Designing a minibinder against a BrnT family toxin

The starting design is a 90-residue minibinder, and its target is a BrnT family toxin from Acetobacteraceae. All structures here are modeled, and every verdict on binding is a prediction drawn from them, not a measurement.

Target sequence: MTATHHAFDWHDEKSAACLAIRGFDFIYAARIFLGEVIEREDTRKDYGETRIQAVGMIEGCRYMVVYTRRGDVTWIISARRMHGKEWKKWQG

Starting design: EEEVEEVEEENENGYIVKKKIVTVKKLIKILKKKKVKPVFLKKPGSKKYFLLPFESEEELKEILKYAKKNGMKVYVAVGGKSEQYVLKFQ

The binder lays its fourth strand along the target's N-terminal segment, with backbone hydrogen bonds from Tyr49 to target Phe8 and from Leu51 to target His6. Binder Phe40 rests against target Phe8, Ile27 and Ala30. Farther along the binder, Ala77 meets target Ile27, Tyr28 and Arg31, while Gly80 and Ser82 hydrogen-bond to target Asp25. Throughout, residues belong to the binder unless marked as the target's.

Step 1. Y15K, V78W and G79D are made together. Tyr15 lies against target Glu13, Val78 has no lasting contact, and Gly79 grazes target Gly23 and Tyr28. The variant ranks far lower than the start, which remains the running best. It cannot be placed reliably on the target, so contacts offer no explanation, and no single mutation can be blamed.

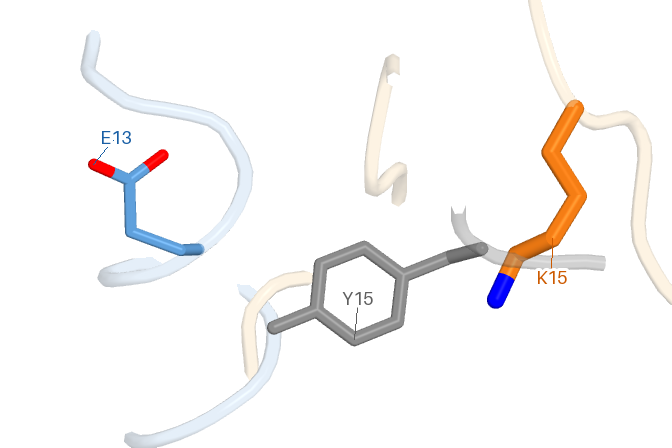
Y15K is shown near target Glu13 with the variant overlaid on the starting pose, the old side chain in gray, the new in orange and the target residue in blue. Dashes in these pictures mark polar contacts in a single prediction; the discussion ignores those that don't recur across predictions.

Step 2. V78S changes a fifth-strand valine that makes no consistent contact with the target. The result is a predicted gain, and this becomes the running best. Ser78 only brushes target Tyr28, Arg31 and Glu59, but the Gly79 backbone now hydrogen-bonds to target Glu59 and Phe40 reaches target Arg31, while Lys81 eases off target Leu19. A small polar residue may let the adjoining loop settle more favorably.

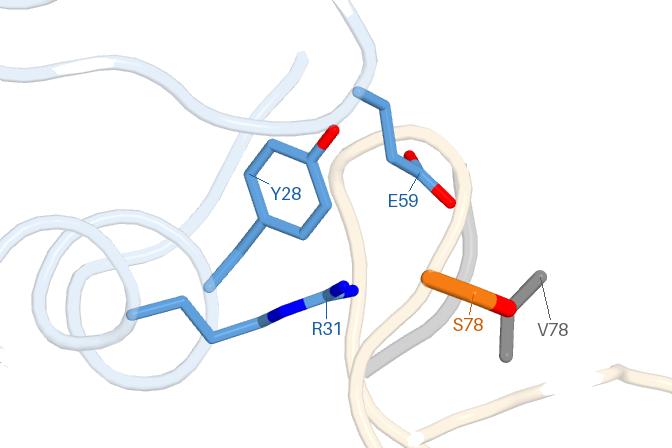
V78S is shown with target Tyr28, Arg31 and Glu59.

Step 3. G80Q adds a side chain to the loop glycine whose backbone pairs with that of target Asp25. Predicted binding is weaker. Gln80 keeps the pairing and lies against target Gly23, Phe24 and Tyr28. Despite some added packing elsewhere, both contacts gained in step 2 disappear, suggesting that the loop shifts to make room.

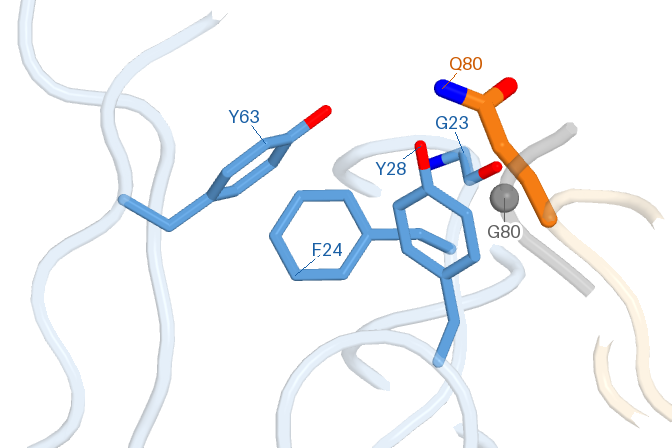
G80Q is shown with target Gly23, Phe24, Tyr28 and Tyr63.

Step 4. Y75L replaces a fifth-strand tyrosine that rests on target Ile27. The mutation is expected to hurt. Leucine touches the same residue, so the contacts do not explain the loss, though the broader ring may cover it better.

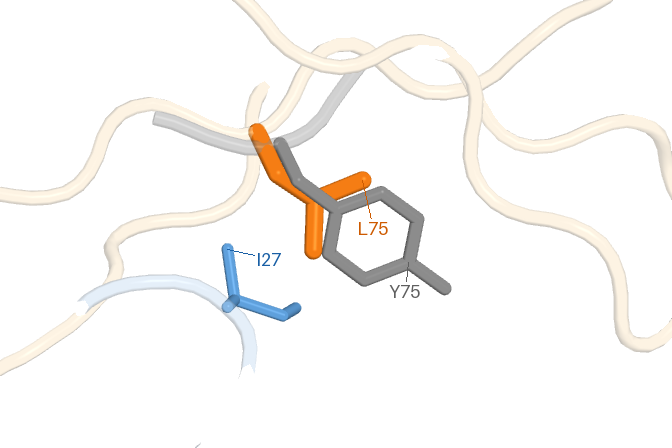
Y75L is shown beside target Ile27.

Step 5. G79W puts tryptophan in the loop, where the glycine backbone hydrogen-bonds to target Glu59. This design ranks lower than the running best. The bond is gone, and the indole only skims target Tyr28 and Glu59, apparently offering little in exchange.

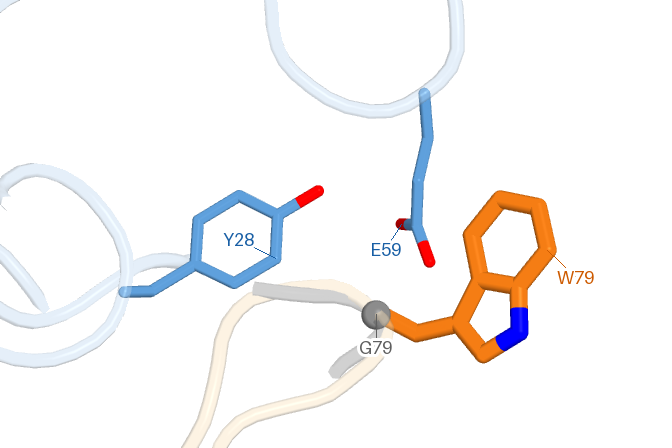
G79W is shown with target Tyr28 and Glu59.

Step 6. F50L, S78N and G80S come together. Phe50 sits against target Ala7, Ser78 brushes target Tyr28, Arg31 and Glu59, and Gly80 pairs with target Asp25. A large predicted loss follows. Leu50 still meets target Ala7, but Asn78 has no stable contact, and Ser80 trades the pairing for a bond to the backbone of target Gly23. Backbone bonds to target Arg31 and Glu59 also vanish, though Tyr49 gains a bond to target Asp12. A disturbed loop is a plausible cause, but the mutations cannot be separated here.

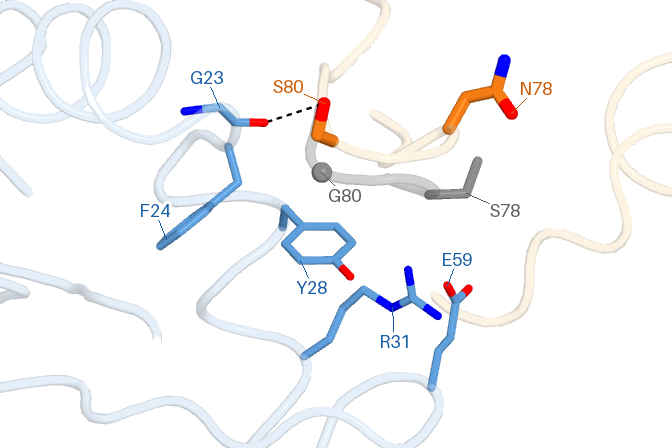
G80S and S78N are shown with target Gly23, Phe24, Tyr28, Arg31 and Glu59.

Step 7. K81I alters a sixth-strand lysine in faint contact with target Leu19, Asp25 and Tyr28. Predicted binding is about the same, and the running best keeps lysine. Isoleucine settles against target Leu19, a hydrophobic contact that seems to bring little net benefit.

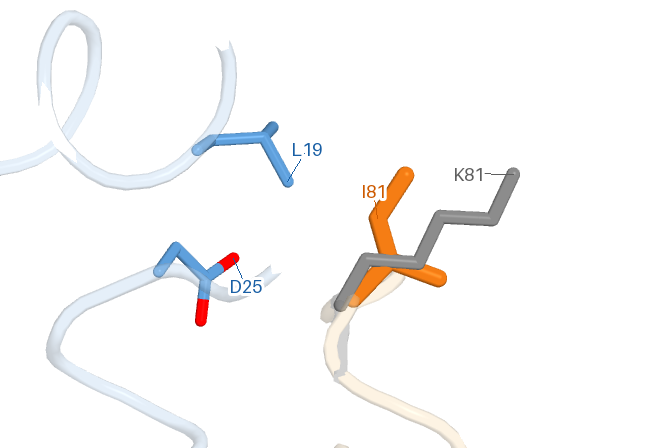
K81I is shown with target Leu19 and Asp25.

Step 8. G79F places phenylalanine at the glycine that bonds to target Glu59. The variant is expected to be a weaker binder. Its ring scarcely reaches target Tyr28, and the backbone bond is lost, as with tryptophan. The loop probably needs glycine's small size or flexibility to make that bond.

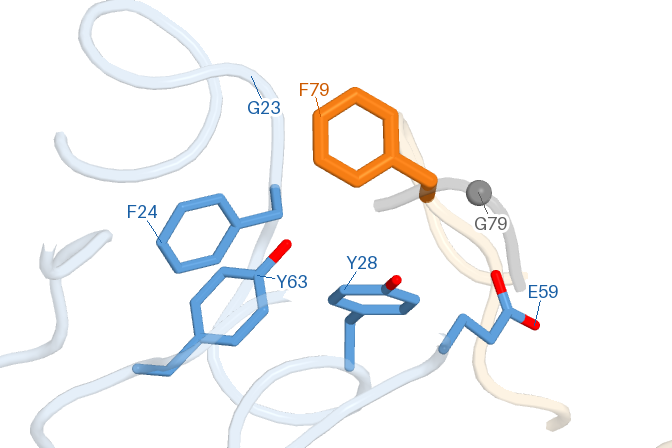
G79F is shown with target Gly23, Phe24, Tyr28, Glu59 and Tyr63.

Step 9. G80V introduces a branched side chain at the glycine paired with target Asp25. It ranks lower. Like glutamine, valine keeps the pairing and contacts target Gly23, Phe24 and Tyr28, yet Gly79 loses target Glu59 and Phe40 loses target Arg31. Extra packing, here and elsewhere, does not appear to repay that cost.

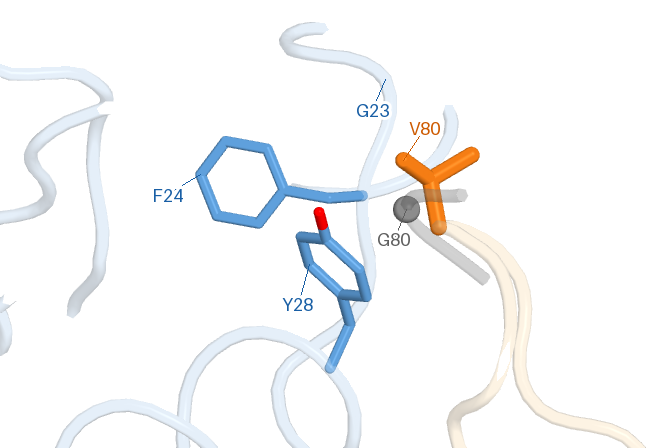
G80V is shown with target Gly23, Phe24 and Tyr28.

Step 10. V24P, K47R and F50H are combined. Val24, in the first helix, has no persistent target contact, loop residue Lys47 lies against target Asp9, and Phe50 meets target Ala7. Predicted binding is stronger, and all three enter the running best. Arg47 forms salt bridges with target Asp9 and Asp12 and hydrogen-bonds to the backbone of target Trp10. Pro24 stays out of the interface, and His50 grazes target His6 and Ala7. Arginine's guanidinium group can engage several partners at once, making it a plausible contributor, but no variant isolates it.

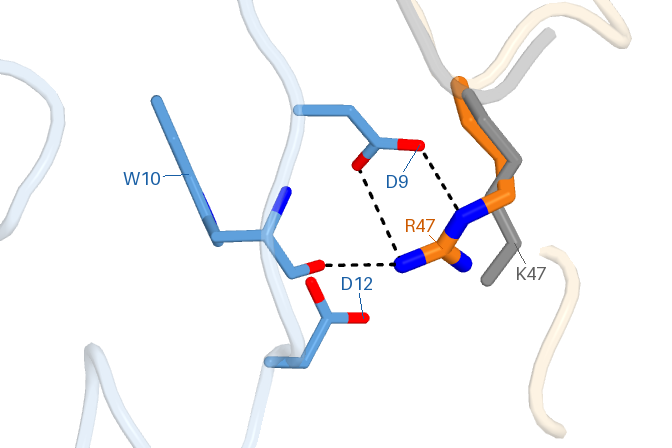
K47R is shown with target Asp9, Trp10 and Asp12.

Step 11. A77S adds a hydroxyl to a fifth-strand alanine that nestles against target Ile27 and Tyr28 and bonds through its backbone to target Arg31. The outcome is a predicted loss. Serine retains these contacts, but the bond from Gly79 to target Glu59 breaks. The hydroxyl may fit poorly in this snug, largely nonpolar spot and nudge the loop.

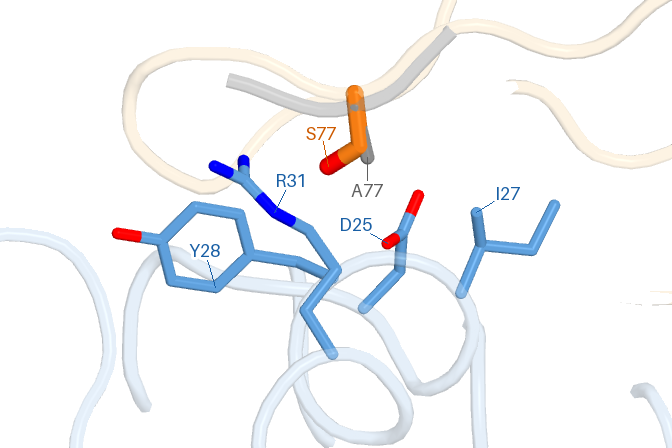
A77S is shown with target Asp25, Ile27, Tyr28 and Arg31.

Step 12. G80N substitutes asparagine for the glycine paired with target Asp25. This is expected to be a much weaker binder. Asn80 bonds to the backbone of target Gly23 instead, and the two contacts gained in step 2 are lost again. Glutamine and valine keep the original pairing and cost less, so its absence may explain the larger drop.

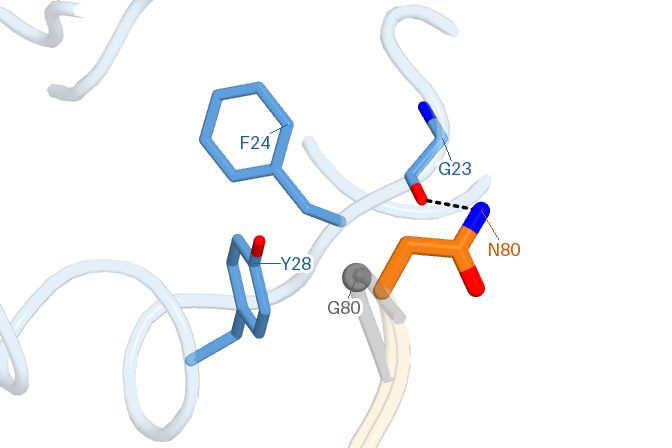
G80N is shown with target Gly23, Phe24 and Tyr28.

Step 13. P38D changes a third-strand proline that rests on target Arg31 and Leu34. The design ranks higher and becomes the running best. Asp38 still touches target Leu34 and adds a salt bridge with target Arg31. Complementary charge is the likely reason, although removing proline from a strand may also contribute.

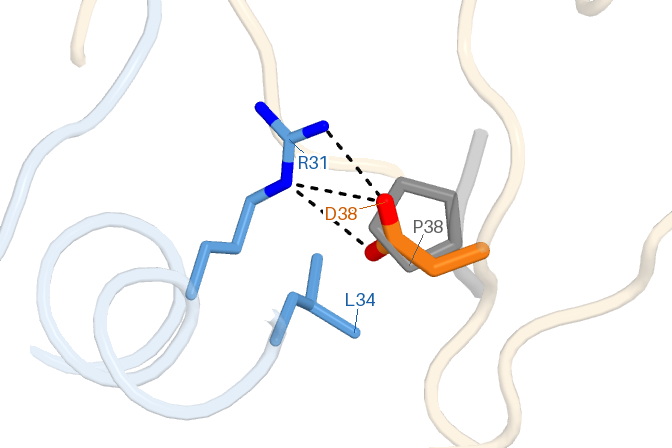
P38D is shown with target Arg31 and Leu34.

Step 14. D38K reverses the charge of the aspartate that bridges to target Arg31 and touches target Leu34. Predicted binding is far weaker. No dependable arrangement of the complex emerges, so the new contacts are unknown, but repulsion between lysine and target Arg31 is a reasonable inference.

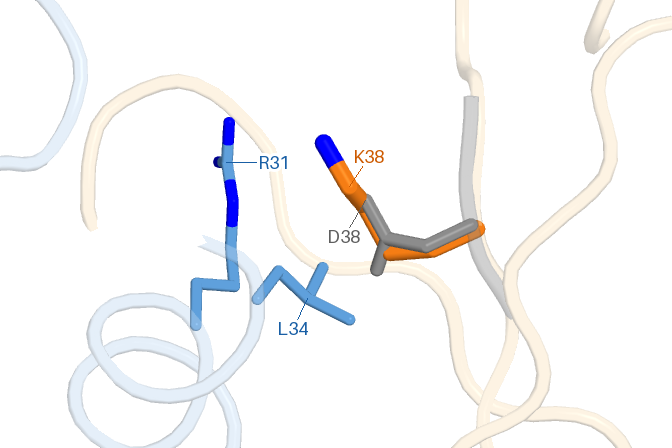
D38K is shown with target Arg31 and Leu34.

Step 15. A77Y puts an aromatic ring where alanine meets target Ile27, Tyr28 and Arg31. It ranks far lower. Tyr77 lies against all three and hydrogen-bonds to target Asp25, but the backbone bonds made by positions 77, 79 and 80 are lost, as is a bond from Asn13 to target Asp12. The ring probably wedges the loop away from the target.

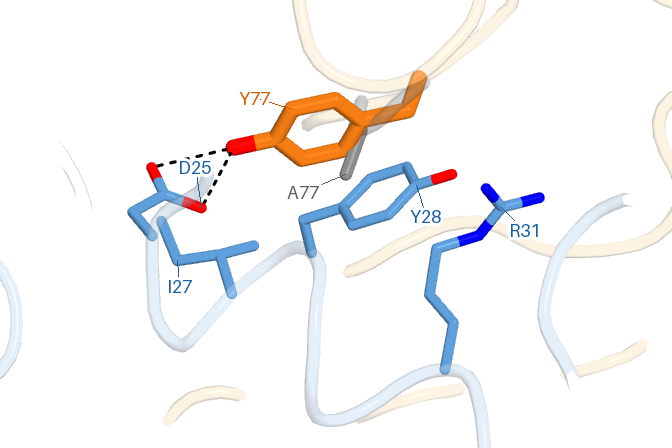
A77Y is shown with target Asp25, Ile27, Tyr28 and Arg31.

Step 16. D38N, L51I and K81R are made together. Asp38 bridges to target Arg31, Leu51 pairs with target His6 and touches target Phe8 and Leu34, and Lys81 skims target Leu19, Asp25 and Tyr28. The ranking is essentially unchanged, and none is carried forward. Asn38 gives up the salt bridge, Ile51 adds packing against target Met1 and His6, and Arg81 remains peripheral. Losses and gains may cancel, or the bridge may matter less than step 13 suggests.

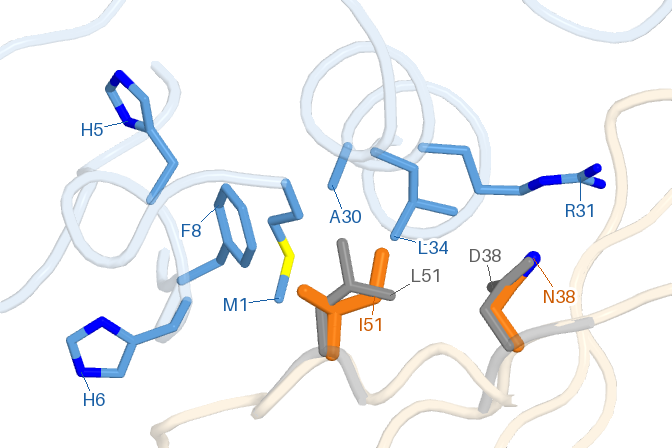
L51I and D38N are shown with target residues including Met1, His6, Phe8, Arg31 and Leu34.

Step 17. V36Y, Y49W and S82K are combined. Val36 grazes target Arg31, Tyr49 pairs with target Phe8 and touches target Trp10 and Ile27, and Ser82 bonds twice to target Asp25 while touching target Ile27. The predicted loss is large. Tyr36 engages target Arg31 and Glu59, and Trp49 preserves the strand pairing, but Lys82 leaves its old partners for target Ala20. Elsewhere, Glu12 approaches the like-charged target Glu13, and Ala77 loses its bond to target Arg31. Losing the serine's bonds may be central, though no mutation is tested alone.

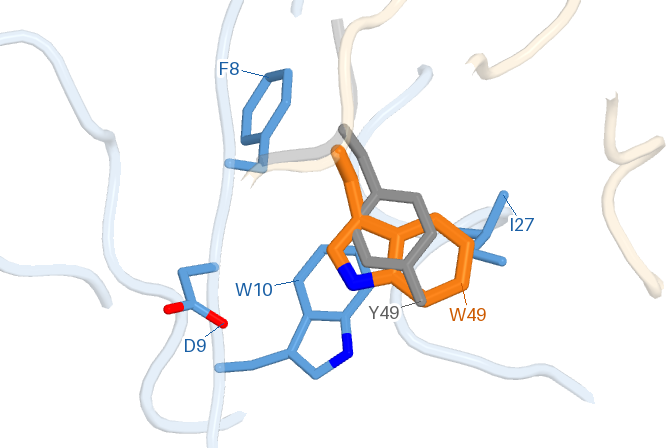
Y49W is shown with target Phe8, Asp9, Trp10 and Ile27.

The best design overall carries V24P, P38D, K47R, F50H and V78S. It is expected to be a much stronger binder than the start, and its interface is modeled with confidence.

Final design: EEEVEEVEEENENGYIVKKKIVTPKKLIKILKKKKVKDVFLKKPGSRKYHLLPFESEEELKEILKYAKKNGMKVYVASGGKSEQYVLKFQ

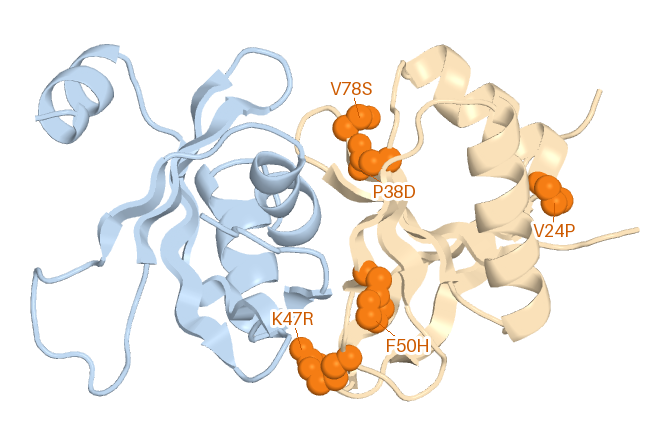
The final complex is shown with the target in pale blue, the binder in pale orange and the side chains that differ from the start as orange spheres.

Against this target, the predictions favor a hydrophobic center held by backbone hydrogen bonds. Tyr49 and Leu51 pair with the target's N-terminal segment and, with Phe40 and Tyr75, cover the patch around target Phe8, Ile27 and Leu34. Tyrosine is preferred to leucine at position 75. Around this center, the favored designs match the target's charges: Asp38 faces target Arg31, Arg47 faces target Asp9 and Asp12, and Lys48 faces target Asp72.

Near target Asp25, Tyr28 and Glu59, the predictions favor small residues: alanine at 77, serine at 78, glycine at 79 and 80, and probably serine at 82. They argue against a positive charge at 38 and against larger side chains at 77, 79 or 80, where added bulk repeatedly comes at the expense of backbone hydrogen bonds.